A methionine sits on a helix of the target, next to a loop that runs through aspartate, glycine, tryptophan and isoleucine. This patch belongs to a 3'-5' exonuclease from Pseudomonadota, and the binder facing it is a nanobody of 116 residues. All structures here are computed, and the binding outcomes are inferred from those models rather than measured.

The target sequence, which may be one domain of the protein: MNIIVLDTETQGFPLYKEPSEDPRQPHIVELAALLYDDATGELVEQLHAIVRPDGWIIPDDVAEIHGITTERAMDEGRPEAEVLAEFLALHARCSLRVAHNEDFDQRIVRIAIKRLGEGATQEERDAIADAFKSAPKYCTMKTDAKARGVKWPKLVEAYKHHTGRELEGAHSALFDARACAEVYFAMNPIAAVA

The starting nanobody: EVQLVESGGGLVQAGGSLRLFCAASGFISSNNIGAWLRQAPGKRREWVALIDSRGLTSYADSVKDRFTISRDNAKNTVSLQMNSLKPEDTAIYFCARYLRDGDELWGQGTQVTVSS

This is the structural model for those sequences.
């Protein structure tokens, strides 16, 4: 069985009260997806990409938070449709999707699917987004909150609690996805073979 | 092939102002990022200002509050108002448009020289 651990950096927060099709919805700026064999804990495959802006820019205050400026994303980024297609192909190989605050990353991906999905028609894009929404999922934030009786722990807090180590370094999507994976496996230990 | 043509460059004293103008030689879809970049002698080309199709802007720290990028989607033009010019603003200024699907258009550049 494979699990996928997802983290995204974005142009901003979703407009939660608006439809995913609203043209004001944010774009993915960075995506990391790590495919693990859940029986062994082995990383099978990963996707890490910066998304190249296409008609939109990354606000300066948002770029200050995650370190990806429009200029950098224009230089280093890949087309959004290409990154999304690769992610969905990788996601199709998992039985469980994991993220810290999974509702956020799920909504960001569904916004992208409805805008740029390969389904061609609106009905096809809606079907892909709905299948993604209903796929099995695990939120490390909500699970940790429930297990410890705390409210909405940040990844840094959950990481320290479950691993005993301080989470230090840049908070790129790849770094955070790796940290989230460590939290998940700490909370869901791989059974030792007797 | 559509080309971008810059105008408005020249020589100006420090503290002065210039307005750069960028026009397209033909049709360009409005869904693009308009940009001004610059290259000083012996330096790499650097971003100066960006503007998306909806008018959201971003500026390099060195020009913030002195330069203003604007666009007119109906005329398909992009402008750069440069105020409080400094000798370090001396460079060749390039207009660019970042189109859909990774296509780019570039102007030939216009010289801006700021004397002390």
């Amino acid at each position: 069985m494979n699990i996928i651990v997802l983290d995204t950096e974005t142009q901003g927060f979703p407009l939660y009260k608006e439809p995913s099709e609203d043209p004001r919805q944010p774009h993915i700026v960075e995506l990391a997806a790590l495919l693990y064999d859940d029986a062994t804990g082995e990383l099978v495959e990963q996707l890490h990409a910066i998304v190249r802006p296409d008609g939109w820019i990354i606000p300066d205050d948002v770029a200050e938070i995650h370190g990806i400026t429009t200029e950098r994303a224009m230089d280093e980024g890949r087309p959004e449709a290409e990154v999304l297609a690769e992610f969905l192909a990788l996601h199709a190989r998992c039985s469980l999707r994991v993220a810290h605050n999974e509702d956020f990353d799920q909504r960001i991906v569904r916004i992208a699917i409805k805008r740029l999905g390969e389904g061609a028609t609106q009905e096809e894009r809606d079907a892909i987004a709905d299948a993604f929404k209903s796929a099995p999922k695990y939120c490390t934030m909500k699970t940790d909150a429930k297990a410890r009786g705390v409210k909405w722990p940040k990844l840094v807090e959950a990481y320290k609690h479950h691993t005993g180590r301080e989470l230090e370094g840049a908070h790129s999507a790849l770094f955070d996805a790796r940290a989230c994976a460590e939290v998940y496996f700490a909370m869901n230990p791989i059974a030792a073979v007797a | 092939e559509v080309q971008l043509v810059e105008s408005g460059g020249g020589l100006v004293q420090a503290g002065g102002s210039l307005r750069l103008f960028c026009a397209a030689s033909g049709f360009i879809s409005s869904n693009n990022i308009g940009a001004w970049l610059r290259q000083a002698p012996g330096k790499r080309r650097e971003w100066v200002a960006l503007i998306d199709s909806r008018g959201l802007t971003s500026y390099a720290d060195s020009v913030k509050d002195r330069f203003t990028i604007s666009r007119d989607n109906a005329k398909n033009t992009v402008s750069l108002q440069m105020n409080s010019l400094k000798p370090e603003d001396t460079a060749i200024y390039f207009c660019a448009r970042y189109l859909r699907d990774g296509d780019e258009l570039w102007g030939q550049g216009t010289q801006v020289t700021v004397s002390s």

Residues are numbered sequentially along each chain, not by an antibody scheme. At the start, the binder's Ile33 in CDR1 rests against the target's Gly55, Ile57 and Met74. From CDR2, Leu50 meets the target's Thr70, Asp52 lies against its Trp56 and Ile57, and Ser58 hydrogen-bonds to its Asp60. The framework residue Trp47 touches the target's Glu71 and Met74, while CDR3 reaches Met74 through Tyr98 and Asp54 through Arg100. Every change is made to the binder, and each design is built on and compared with the best design so far.

The R100H design is predicted to be affinity-enhancing. Arg100 in CDR3 forms a salt bridge with the target's Asp54, whereas histidine hydrogen-bonds to that aspartate and lays its ring against it. Elsewhere, the binder's Ser53 gains hydrogen bonding to the backbone of the target's Gly55, and the binder's Asp101 no longer sits close to the like charge of Asp54. The compact ring may let the binder settle more comfortably against this loop, which would outweigh the lost salt bridge. R100H is carried forward.

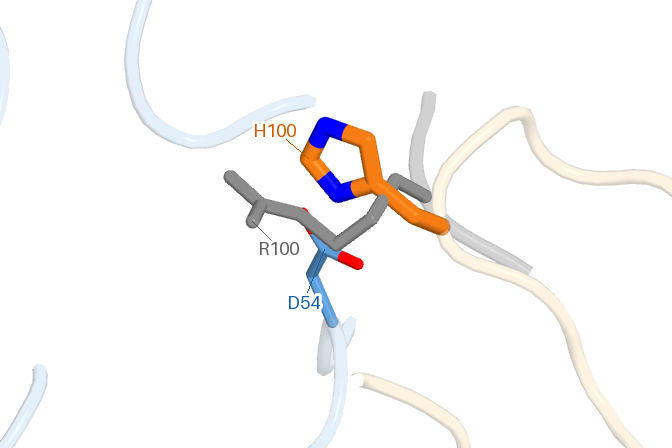
R100H beside the target's Asp54, with the old side chain in gray, the new one in orange and the target in blue. In every panel, a dashed line is a polar contact in that particular model; the description keeps to bonds found in a majority of the models.

In the model, H100Q renders the binder far less sticky toward the target. His100 offers the target's Asp54 both a hydrogen bond and a flat surface, and with glutamine the complex has no reliable predicted arrangement. Glutamine can also donate hydrogen bonds, so polarity alone seems insufficient, and the shape of the ring may matter. His100 stays.

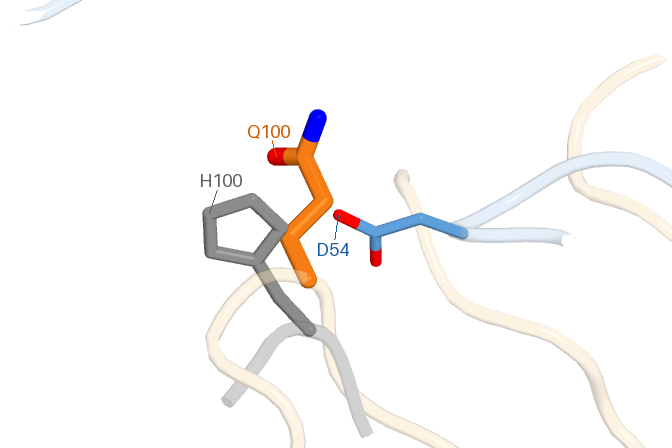
H100Q shown with the target's Asp54.

With D52N/Y59F, predicted affinity for the target worsens sharply. In the best design so far, the binder's Asp52 lies against the target's Trp56 and Ile57 and hydrogen-bonds to the backbone of Ile57, while the binder's Tyr59 only grazes the target's Asp60. The variant cannot be placed on the target with confidence. Losing the carboxylate at such a close contact is a plausible cause, but this design cannot separate the two changes. Neither is kept.

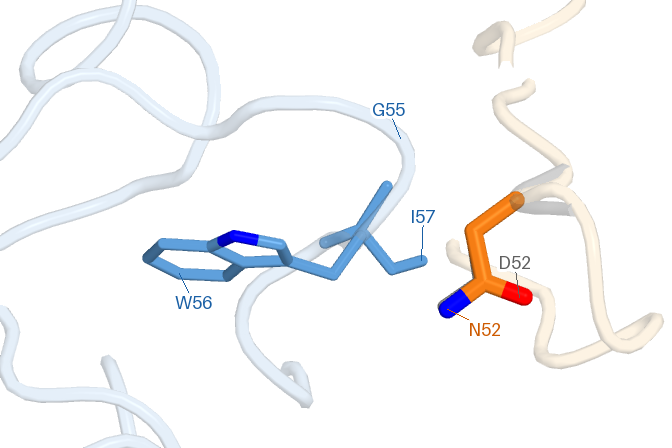
D52N laid onto the earlier design's pose, with the target's Gly55, Trp56 and Ile57.

The takeaway for S53T/R54Y is that computed binding improves. Both positions lie in CDR2. Threonine preserves the hydrogen bonding that Ser53 makes to the backbone of the target's Gly55. Tyrosine gives up the hydrogen bond from the binder's Arg54 to the backbone of the target's Pro23, and only brushes Pro23 and Gly55. These contacts do not explain the gain, and neither change can be credited alone. Both join the best design so far.

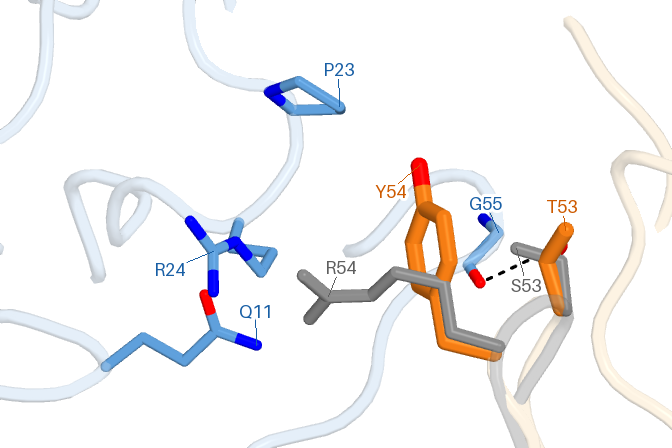
S53T/R54Y with the target's Gln11, Pro23, Arg24 and Gly55.

The I33F design is predicted to be strongly affinity-lowering. The binder's Ile33 nestles among the target's Gly55, Trp56, Ile57 and Met74, touching both the loop and the helix. With phenylalanine, no dependable binding geometry emerges. Both side chains are hydrophobic, so the likely problem is shape: a broad, rigid ring may not fit the space that isoleucine fills. Ile33 stays.

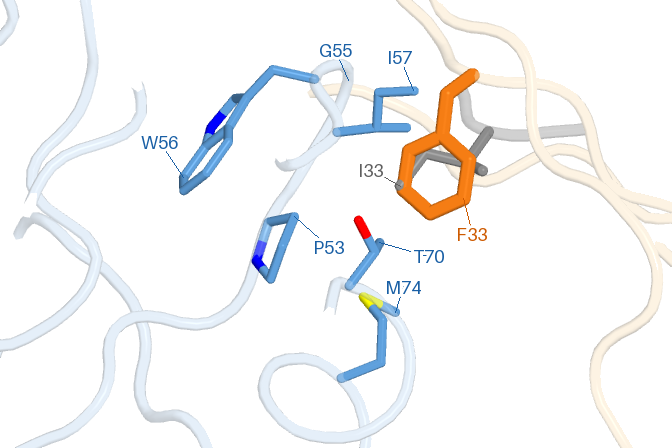
I33F among the target's Pro53, Gly55, Trp56, Ile57, Thr70 and Met74.

S58T is expected to make the binder less sticky. The binder's Ser58 hydrogen-bonds to the target's Asp60, and threonine retains that bond while adding contact with the target's Ile57. Nothing in those contacts accounts for the decline, though the extra methyl group may be awkward to accommodate. An added contact does not guarantee a better interface, and serine is retained.

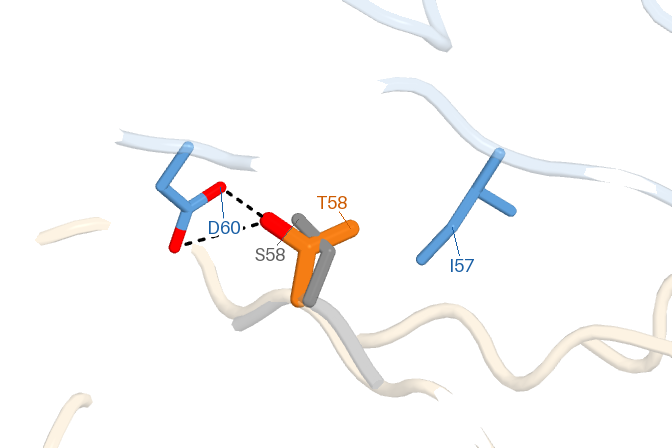
S58T with the target's Ile57 and Asp60.

With E104W, modelled affinity for the target improves. Glu104 in CDR3 has no consistent contact with the target, whereas tryptophan lies against Met74. A large aromatic face is a natural partner for methionine's flexible, sulfur-containing side chain, and this pairing probably contributes to the gain. The surrounding contacts shift too: the binder's Asn31 now hydrogen-bonds to the target's Asp54, its Tyr98 rests against the target's Arg52, and its Trp47 loses touch with Met74. E104W is carried forward.

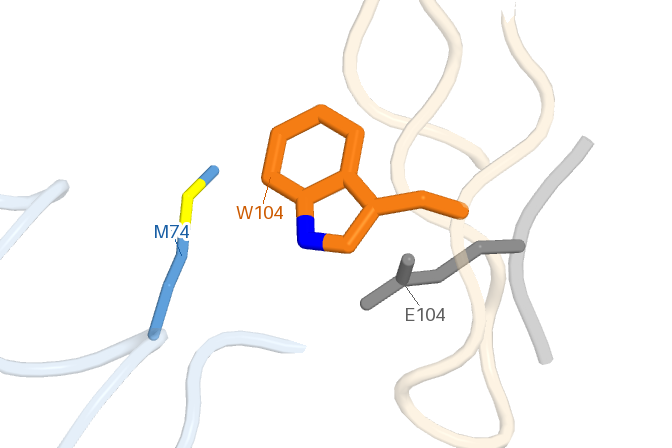
E104W beside the target's Met74.

For H100R/W104Q, the prediction is that binding deteriorates greatly. His100, which at this stage rests against the target's Asp54, becomes an arginine that only skims Asp54 and Glu118, without restoring the original salt bridge. Gln104 makes no lasting contact where tryptophan covers the target's Met74. The binder's Asn31 also loses its bond to Asp54, and its Tyr98 leaves the target's Arg52. Each change undoes an earlier gain, so both may contribute, in unknown proportions. Neither is kept.

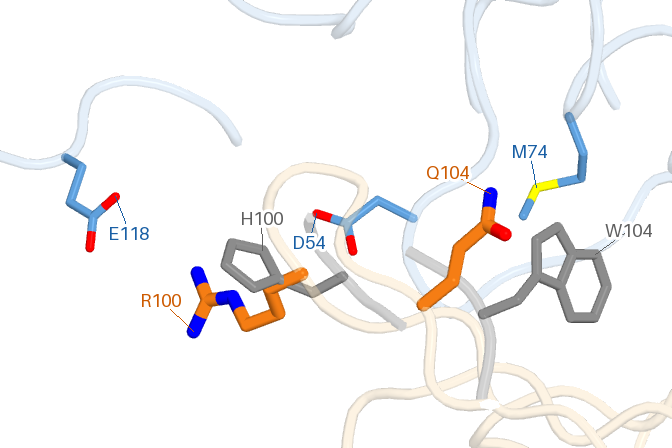
H100R/W104Q with the target's Asp54, Met74 and Glu118.

The D52A design comes out as strongly affinity-lowering in the prediction. Alanine removes the carboxylate of the binder's Asp52, a good acceptor for a backbone hydrogen bond from the target's Ile57, and offers less surface to Trp56 and Ile57. The model no longer settles on a trustworthy complex. Because this change is made alone, it shows that the design depends on position 52. Aspartate stays.

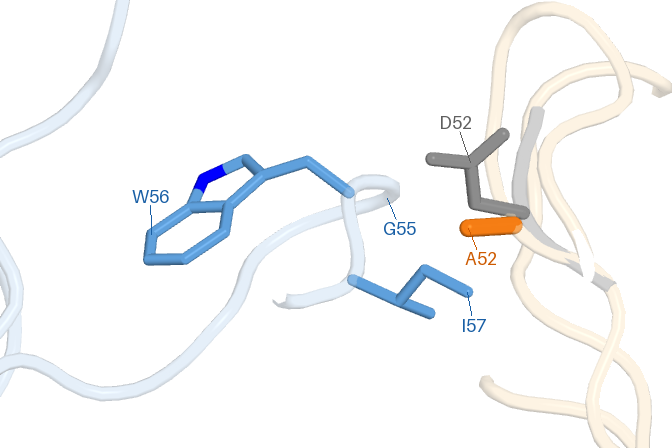
D52A laid onto the earlier design's pose, with the target's Gly55, Trp56 and Ile57.

L50A leaves the modelled binder less sticky toward the target. The binder's Leu50 rests on the target's Thr70, while alanine falls short of it and makes only a faint contact with Ile57. The binder's Trp47 regains the target's Met74, and the backbone of its Tyr59 gains a hydrogen bond to the target's Asp60, but these do not compensate. Leucine's nonpolar bulk probably fills space against the helix that alanine leaves empty. Leu50 is retained.

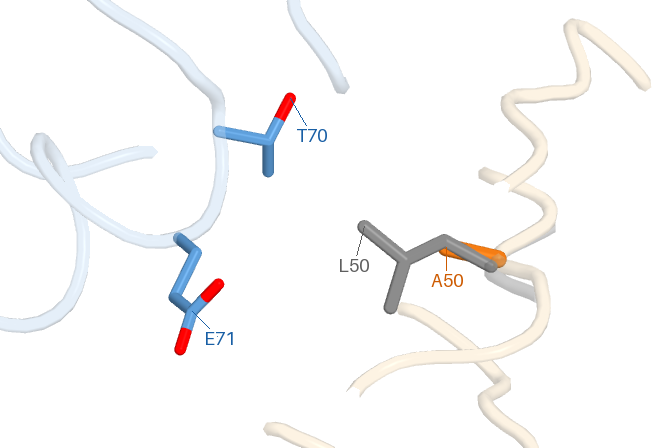
L50A with the target's Thr70 and Glu71.

With D52T, predicted affinity for the target falls steeply. The binder's Asp52 has its close fit against the target's Trp56 and Ile57 and its bond to the Ile57 backbone, but the threonine variant has no convincing placement at all. Threonine is polar and similar in size, yet it is uncharged and branches close to the backbone. That suggests the site needs aspartate's particular geometry or charge, and the change is dropped.

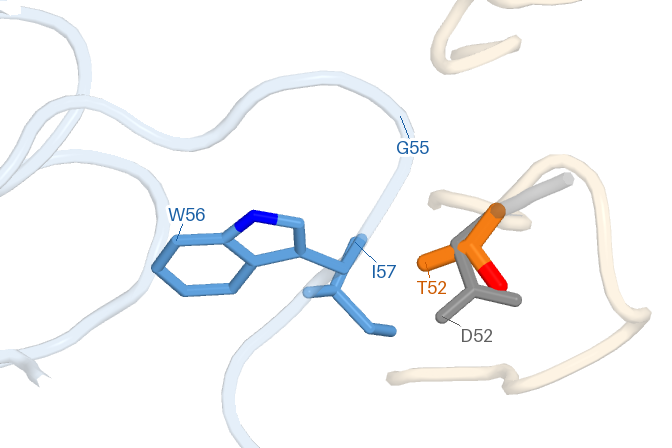
D52T laid onto the earlier design's pose, with the target's Gly55, Trp56 and Ile57.

For S58T, now made with Trp104 present, computed binding deteriorates. This time threonine touches the target's Asp60 without the hydrogen bond that serine makes. The earlier S58T design keeps that bond and also declines, so its loss cannot be the whole explanation. A poorer fit for the branched side chain would be consistent with both results. Ser58 stays.

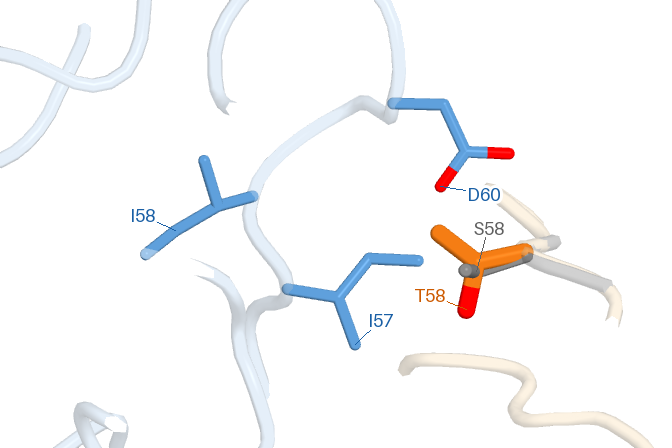
S58T with the target's Ile57, Ile58 and Asp60.

The W104R design is predicted to be severely affinity-lowering. Arginine trades tryptophan's contact with the side chain of the target's Met74 for a hydrogen bond to its backbone and a salt bridge with the target's Asp75. The binder's Trp47 returns to Met74, while its Tyr98 loses the target's Arg52. The new polar bonds look attractive, but such bonds compete with water and may be worth less than covering the methionine. This reading also fits the poorer designs with glutamate or glutamine here. Trp104 is retained.

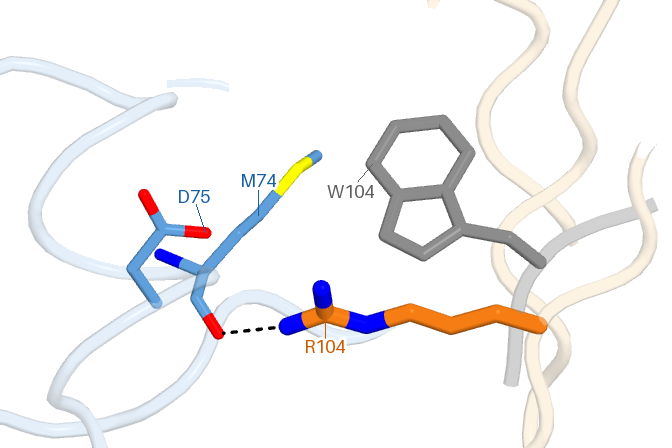
W104R with the target's Met74 and Asp75.

D52Y/D101E is expected to render the binder much less sticky. A bulky ring replaces the binder's Asp52 against the target's Trp56 and Ile57, and a longer acid replaces the binder's Asp101, which only just reaches the target's Arg52. No credible complex is predicted. The single changes at position 52 make tyrosine the likelier cause, although the effect of D101E alone is unknown. Both are discarded.

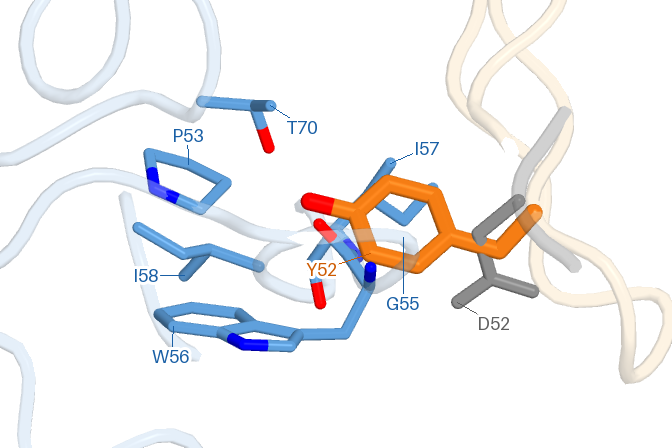
D52Y laid onto the earlier design's pose, with the target's Pro53, Gly55, Trp56, Ile57, Ile58 and Thr70.

With Y98F, predicted affinity for the target is roughly maintained. Tyr98 in CDR3 lies against the target's Arg52 and Met74 and hydrogen-bonds to the Met74 backbone. Phenylalanine loses that bond but keeps the ring against both residues, which suggests that the ring matters more than the hydroxyl. With no clear gain, tyrosine stays.

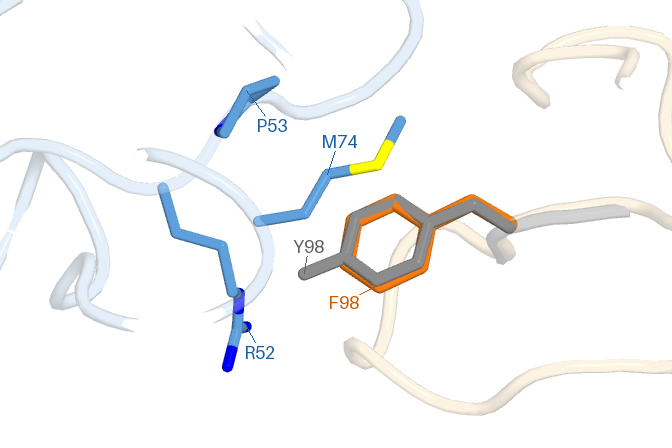
Y98F with the target's Arg52, Pro53 and Met74.

The best design overall carries S53T/R54Y/R100H/E104W. It is predicted to bind far better than the starting nanobody, and its interface is modelled with confidence.

Its sequence: EVQLVESGGGLVQAGGSLRLFCAASGFISSNNIGAWLRQAPGKRREWVALIDTYGLTSYADSVKDRFTISRDNAKNTVSLQMNSLKPEDTAIYFCARYLHDGDWLWGQGTQVTVSS

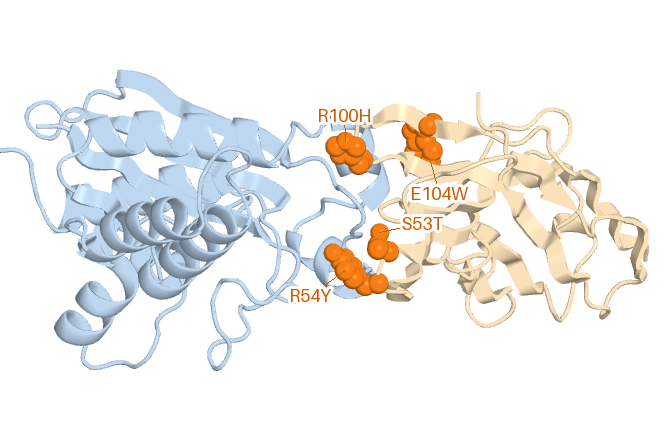
The whole final complex, with the target in pale blue, the binder in pale orange and the side chains that differ from the start as orange spheres.

On this target, the predictions favor nonpolar cover for Met74 together with a precise fit along the loop from Asp54 to Ile57. Around Met74, that means tryptophan at binder position 104, an aromatic ring at 98 and isoleucine at 33, with leucine at 50 against nearby Thr70. Along the loop, they favor aspartate at binder position 52 for the backbone of Ile57 and histidine at 100 against Asp54. The Thr53 and Tyr54 pair, with Thr53 bonded to the target's Gly55 backbone, completes this edge, and a small serine at 58 suits the target's Asp60.

The predictions argue against replacing the binder's Asp52, enlarging Ile33 to phenylalanine, shrinking Leu50 to alanine, branching Ser58 or swapping His100 for glutamine. They also warn against giving up a well-fitted ring for a salt bridge, since at both 100 and 104 the ring is modelled to serve better than arginine.